# Side-chain swaps in a helical minibinder against a Rhabditida kinase domain

The starting design was a 64-residue minibinder that laid its second and third helices across a largely helical surface of its target, a protein kinase domain-containing protein from Rhabditida. All structures and outcomes here are a structural model's predictions, plausible but not checked by experiment.

Target sequence: MRVSGGELFDHVCARECLDEVEAAAFVRQILLGIKHLHSLHIVHLDIKPENVMLKRRGDSQVKLIDFGLSRLIPPGHTVKDMVGTPEFVAPEVVNYEALSPATDMWALGVVTYILLSGGSPFLGDTRDETFCNITGVNYHFTDR

Starting binder: MKKKIKKMIKKLKKKSGISPIDIFIIALRIVSYFFRKNKYNEEDIEEFYEVLEELLEEFEEEMQ

The predicted pose of the binder on its target:
């Protein structure tokens, strides 16, 4: 099915969750990609499994894609925008507050949780419920 | 700042029922909190990534 390794999303959907070794390998590669962007003061703003491409099937090497929402945000600059995918957006997006590298770090945390548990930590039955979960204190440590 | 984050992480490692990768997720939240509440520079960014990379390395070593 996948010609160029495919999206991380397809890999996750084919399995309920990854073992911790596989998840850690993917998370490390995504973190390195985000670190590179942040060193250039670029905030991706749409980190999610669909925007992570595997370079080869069976390999943890990945490439971040879809920079259409990305913004240049050097320290001291203020950017506010309601963008991204509800399941992954940080509280500052929901609250229309200043965006930062932290916005991507939050999304990486959601991706990590999904890879390990097979479930999404804040996803509700509606967009509004998801946003409430993100801004509230509904996060729990996984026991899986 | 690096020292404060590491101290918080060390406390989390002492609690039972928290997996190593959950500690990583919590560390991401702690780092995000500092970015939101404080001014930051390139050194702060590098320190945060160093902490996160160290956590992943420790996690991978434990999984061998």
């Amino acid at each position: 099915m996948r010609v160029s390794g495919g999206e991380l999303f397809d890999h996750v959907c084919a399995r309920e969750c990854l073992d911790e070794v596989e998840a850690a390998a993917f998370v490390r590669q995504i973190l390195l990609g985000i670190k590179h962007l942040h060193s250039l003061h670029i905030v991706h703003l749409d980190i999610k499994p669909e925007n992570v491409m595997l370079k080869r099937r069976g390999d943890s090497q990945v490439k971040l894609i879809d920079f259409g929402l990305s913004r240049l945000i050097p320290p001291g600059h203020t950017v506010k925008d309601m963008v991204g995918t509800p399941e992954f957006v940080a509280p500052e997006v929901v609250n229309y507050e200043a965006l930062s590298p932290a916005t991507d770090m939050w999304a990486l945390g959601v991706v990590t949780y999904i890879l390990l548990s097979g479930g999404s930590p804040f996803l509700g039955d509606t967009r509004d419920e998801t946003f409430c979960n993100i801004t509230g204190v509904n996060y729990h440590f996984t026991d899986r | 700042m690096k020292k404060k984050i590491k101290k918080m992480i060390k406390k989390l490692k002492k609690k039972s029922g928290i997996s190593p990768i959950d500690i990583f997720i919590i560390a991401l939240r702690i780092v995000s909190y500092f970015f939101r509440k404080n001014k930051y520079n390139e050194e702060d960014i590098e320190e945060f990534y160093e902490v996160l990379e160290e956590l992943l390395e420790e996690f991978e070593e434990e999984m061998q």

Along binder helix 2, I21, F24, I25 and L28 covered a mostly nonpolar stretch formed by target V27, M105, L108, T112, Y113 and L116, while binder F35 and R36 reached target A102 and E92. From helix 3, Y49 hydrogen-bonded to target H38, L56 rested against target V27 and R28, and E53 and E60 formed salt bridges with target K35 and R28.

1. The first candidate carried the binder swap Y49->Q, which was predicted to be tolerated, with no clear gain or loss. Glutamine kept the hydrogen bond to target H38 and the contacts with target L31, K35 and M105, although packing against H38 was lost and the pose shifted. The aromatic ring therefore seemed dispensable. The starting design remained the current lead.

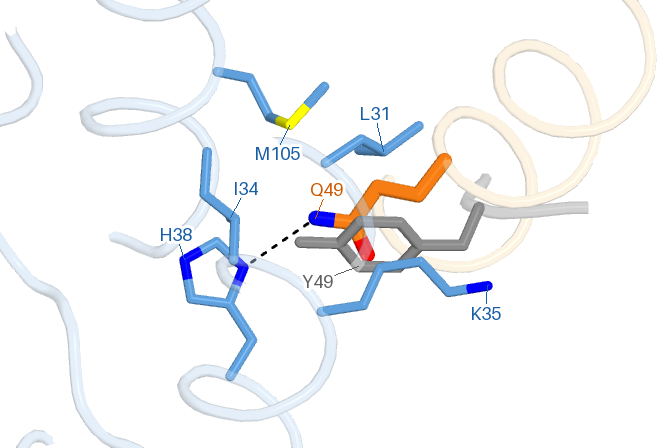
Binder Y49->Q, with the old side chain in gray, the new one in orange, and target L31, I34, K35, H38 and M105 in blue. Dashes in these pictures mark polar contacts in a single prediction; the discussion ignores those that don't recur across predictions.

2. With L56->T in helix 3, predicted affinity fell. Leucine had lain against target V27 and R28, and the shorter, more polar threonine probably covered that patch less well. The candidate could not be placed reliably on the target, so its contacts were unknown.

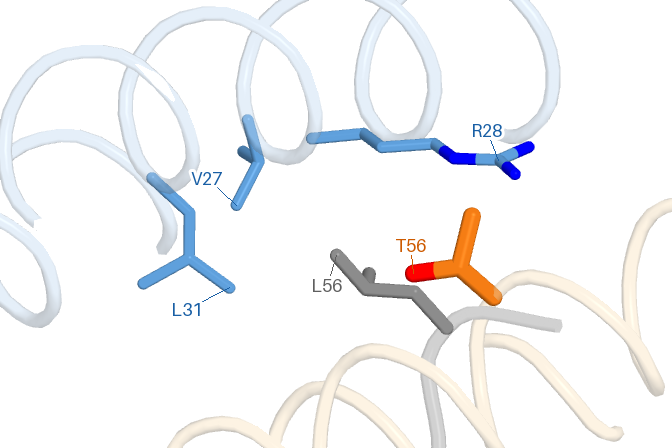
Binder L56->T beside target V27, R28 and L31.

3. Y49->D was predicted to be damaging. No dependable pose emerged, but the comparison with glutamine was suggestive. Aspartate is shorter and charged, so it may have fallen short of target H38 while bringing a carboxylate near the nonpolar target residues L31 and M105.

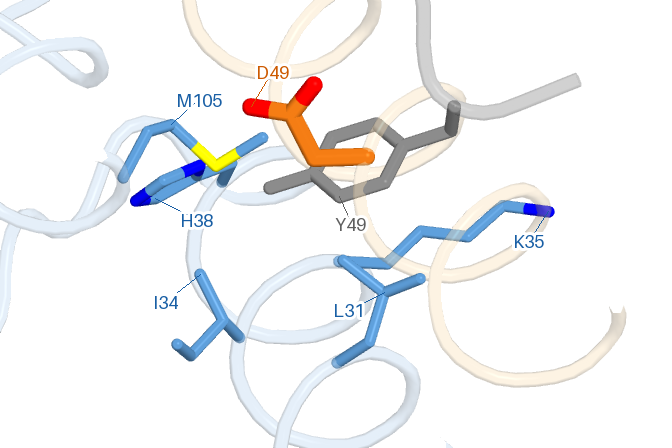
Binder Y49->D, laid onto the earlier design's pose, with target L31, K35, H38 and M105.

4. R29->L, in helix 2, was predicted to boost binding. Arginine had only grazed target W106, whereas leucine settled against it, and binder S32 gained contact with the same tryptophan. A nonpolar side chain apparently suited this spot better than a long, charged one. This candidate became the current lead.

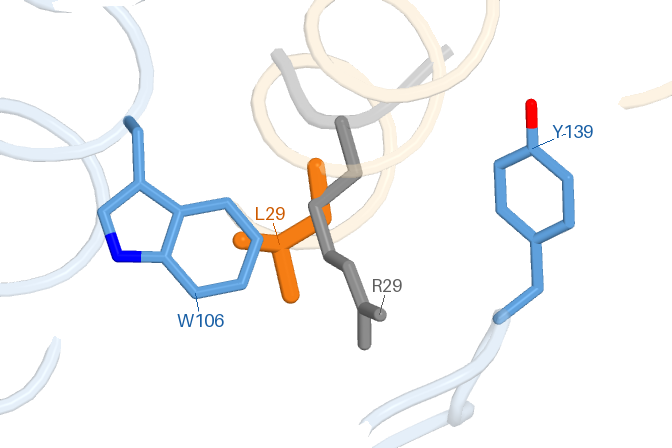
Binder R29->L near target W106 and Y139.

5. Predicted affinity rose with L29->F at the same position. Phenylalanine retained target W106 and extended to target G109, V110, F122 and F141, while binder V31 picked up target M105. The larger, flat ring seemed to fill an aromatic-lined pocket that leucine had only begun to enter. F29 was carried forward in the current lead.

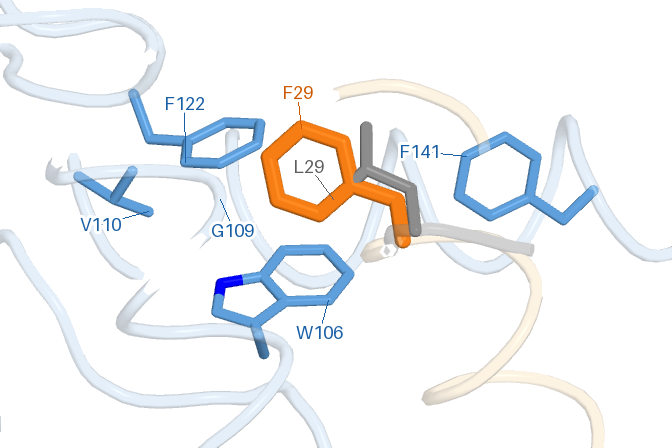
Binder L29->F among target W106, G109, V110, F122 and F141.

6. The paired helix 2 swaps V31->L and F35->H were predicted to diminish binding. L31 still met target M105, and H35 kept target A102 while adding a hydrogen bond to target S100. However, binder Y40 lost target S100 and P101, and binder E42 lost target H41. The new hydrogen bond may not have paid for those losses, though neither swap could be blamed individually.

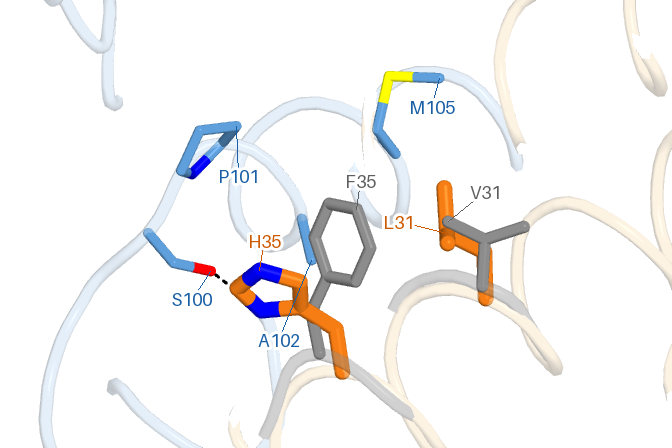
Binder V31->L and F35->H with target S100, P101, A102 and M105.

7. For F29->E, predicted affinity fell. Glutamate found no lasting partner where the ring had been seated, and binder L28, V31 and S32 lost their respective contacts with target G109, M105 and W106. Taking a carboxylate out of water is costly, and this nonpolar pocket presumably offered little in return.

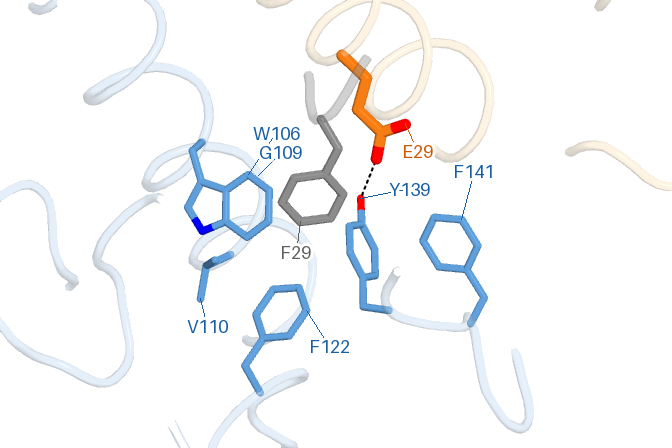
Binder F29->E with target W106, G109, V110, F122, Y139 and F141.

8. Combining F29->L with F35->I was predicted to be damaging. Position 29 drew back to touching only target W106, while I35 preserved the contact with target A102. Undoing the gain of candidate 5 could have accounted for the decline, which left the effect of the isoleucine unresolved.

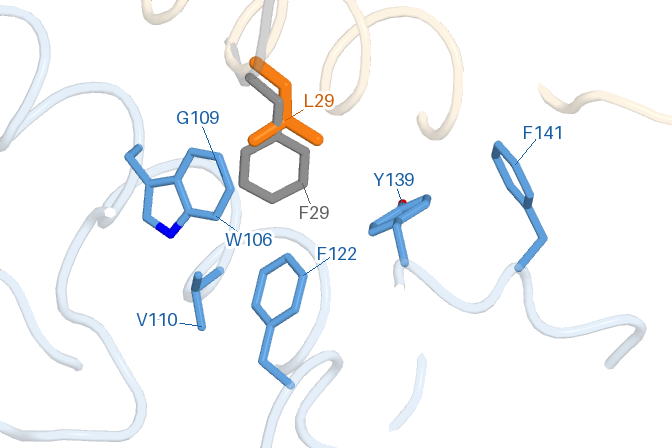
Binder F29->L beside target W106, V110, F122 and F141.

9. F29->A was predicted to diminish binding sharply. Alanine made no persistent contact with the target, and binder V31 came away from target M105. A methyl group probably left the pocket empty, although the contacts did not explain why it fared even worse than glutamate. Candidate 5 remained the current lead.

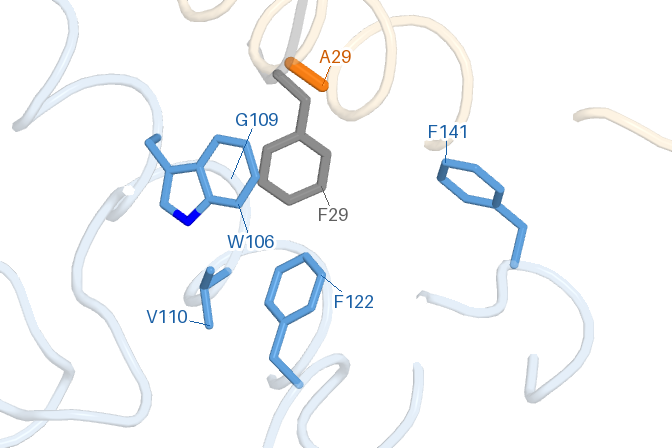
Binder F29->A facing target W106, G109, V110, F122 and F141.

10. Together, I5->L and Y49->Q were predicted to be advantageous. Position 5, in helix 1, had no stable target contact before or after, and Q49 preserved the hydrogen bond to target H38. Elsewhere, binder S19 gained a hydrogen bond to target E20 and binder F24 reached target L108. Against that, binder D22 came near the like charge of target E20, and binder V31 and Y40 lost contacts. Y49->Q alone had made little difference in the starting design, but the background had since changed, so the source of the gain was unclear. Both swaps entered the current lead.

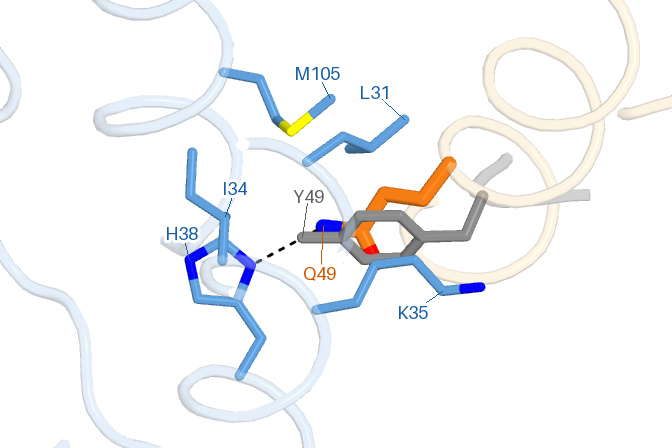
Binder Y49->Q with target L31, I34, K35, H38 and M105.

11. When F29->L was made alone in this background, predicted affinity fell steeply. Leucine still touched the target aromatics W106, F122 and Y139, but gave up target G109 and V110, which phenylalanine had reached. Binder I21, E53 and F59 also shed contacts. Meeting the aromatic part of the pocket was apparently no substitute for filling it.

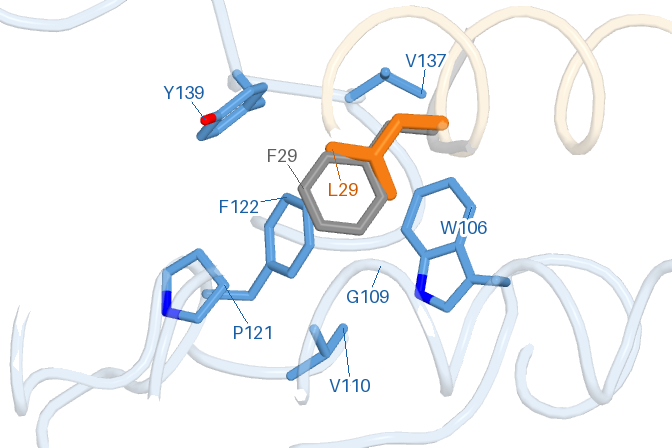
Binder F29->L among target W106, G109, V110, F122 and Y139.

12. I25->V in helix 2, paired with F59->N in helix 3, was predicted to be severely damaging. Valine kept target T112 and Y113, whereas asparagine only brushed target E20 and A24 and no longer reached target V21. Binder F24 and E53 lost contacts too. Removing the nonpolar cover at position 59 looked the likelier cause, but the swaps were not tested separately.

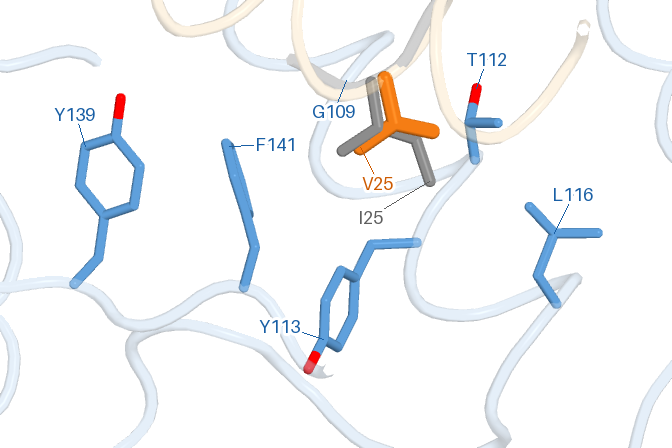
Binder I25->V near target G109, T112, Y113 and L116.

13. M63->G, near the end of helix 3, was predicted to diminish binding. Methionine had leaned on target V21, which glycine scarcely touched. The cost may have come from that lost packing, from glycine's tendency to loosen a helix, or from both.

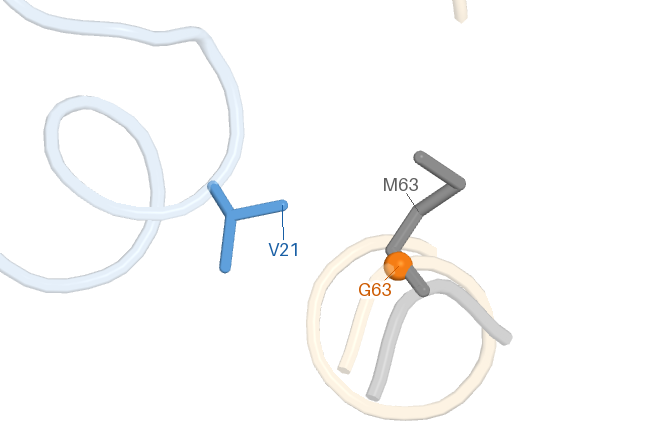
Binder M63->G next to target V21.

14. R36->Y, in helix 2, was predicted to boost binding. Arginine had touched target E92 and formed a salt bridge with target E97. Tyrosine lay against target P91, E92 and E97 and hydrogen-bonded to target N95 and E97. Binder Y40 also regained target S100, while binder E60 lost its packing against target R28. A ring tipped with a hydroxyl seemed to offer this polar edge more than a flexible positive charge had. The candidate became the current lead.

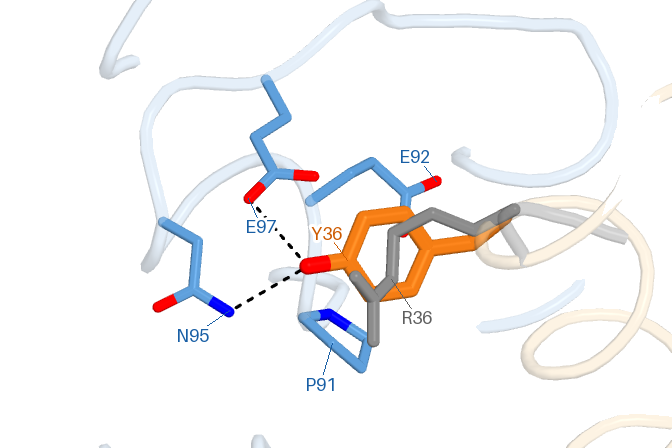
Binder R36->Y with target P91, E92, N95 and E97.

15. With Y36 in place, F29->L was predicted to be strongly damaging. Leucine held target W106, G109 and F122 but missed target V110 and Y139. Its partners had varied between backgrounds, yet it never reached target V110, consistent with a side chain too small for the pocket.

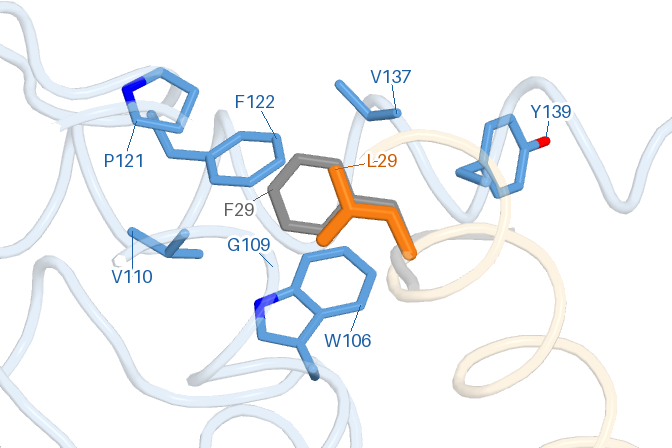
Binder F29->L against target W106, G109, V110, F122 and Y139.

16. I21->M, early in helix 2, left predicted affinity essentially unchanged. Methionine kept target E20, A24 and L116 while releasing target A23 and T112. Binder I25 and L56 gained contacts as binder F24 and E53 lost others, so the changes may have balanced out. The swap was not carried forward.

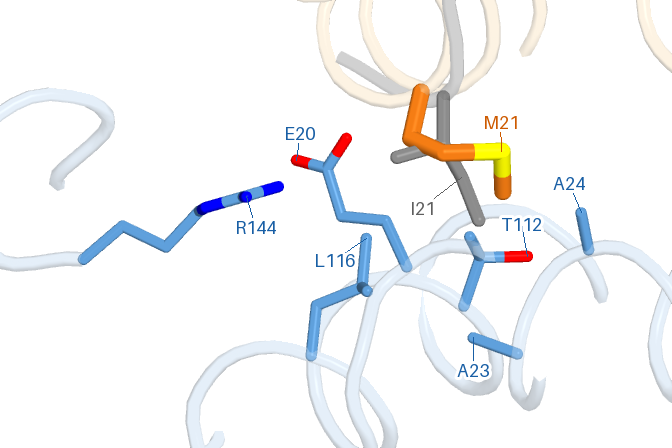
Binder I21->M beside target E20, A23, A24, T112 and L116.

The best design overall was candidate 14, which differed from the start by I5->L, R29->F, R36->Y and Y49->Q. Its predicted affinity was far higher than the starting design's, and its interface was modelled with confidence.

Final binder: MKKKLKKMIKKLKKKSGISPIDIFIIALFIVSYFFYKNKYNEEDIEEFQEVLEELLEEFEEEMQ

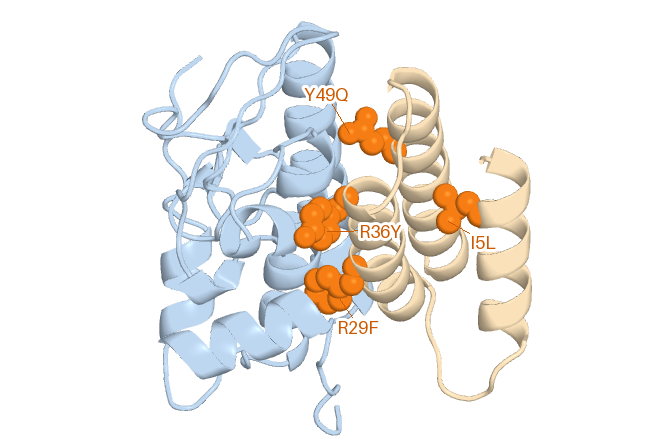
The whole final complex, with the target in pale blue, the binder in pale orange and the side chains that differ from the start as orange spheres.

For this target, the predictions most clearly favored phenylalanine at binder position 29, seated among target W106, G109, V110, F122 and Y139. Around it, binder I21, F24, I25 and L28 supplied a nonpolar face, with methionine tolerated at 21. At position 36 they favored tyrosine, which both packed and hydrogen-bonded at the polar edge around target N95 and E97. On helix 3, position 49 accepted tyrosine or glutamine, each able to hydrogen-bond to target H38. Sizeable nonpolar side chains were preferred at 56, 63 and probably 59. Binder E53, E57 and E60 formed salt bridges with target K35 or R28, though they were never varied. The predictions argued against smaller or charged residues at 29, aspartate at 49, shorter replacements for the nonpolar side chains of helix 3, and the pairing of leucine at 31 with histidine at 35.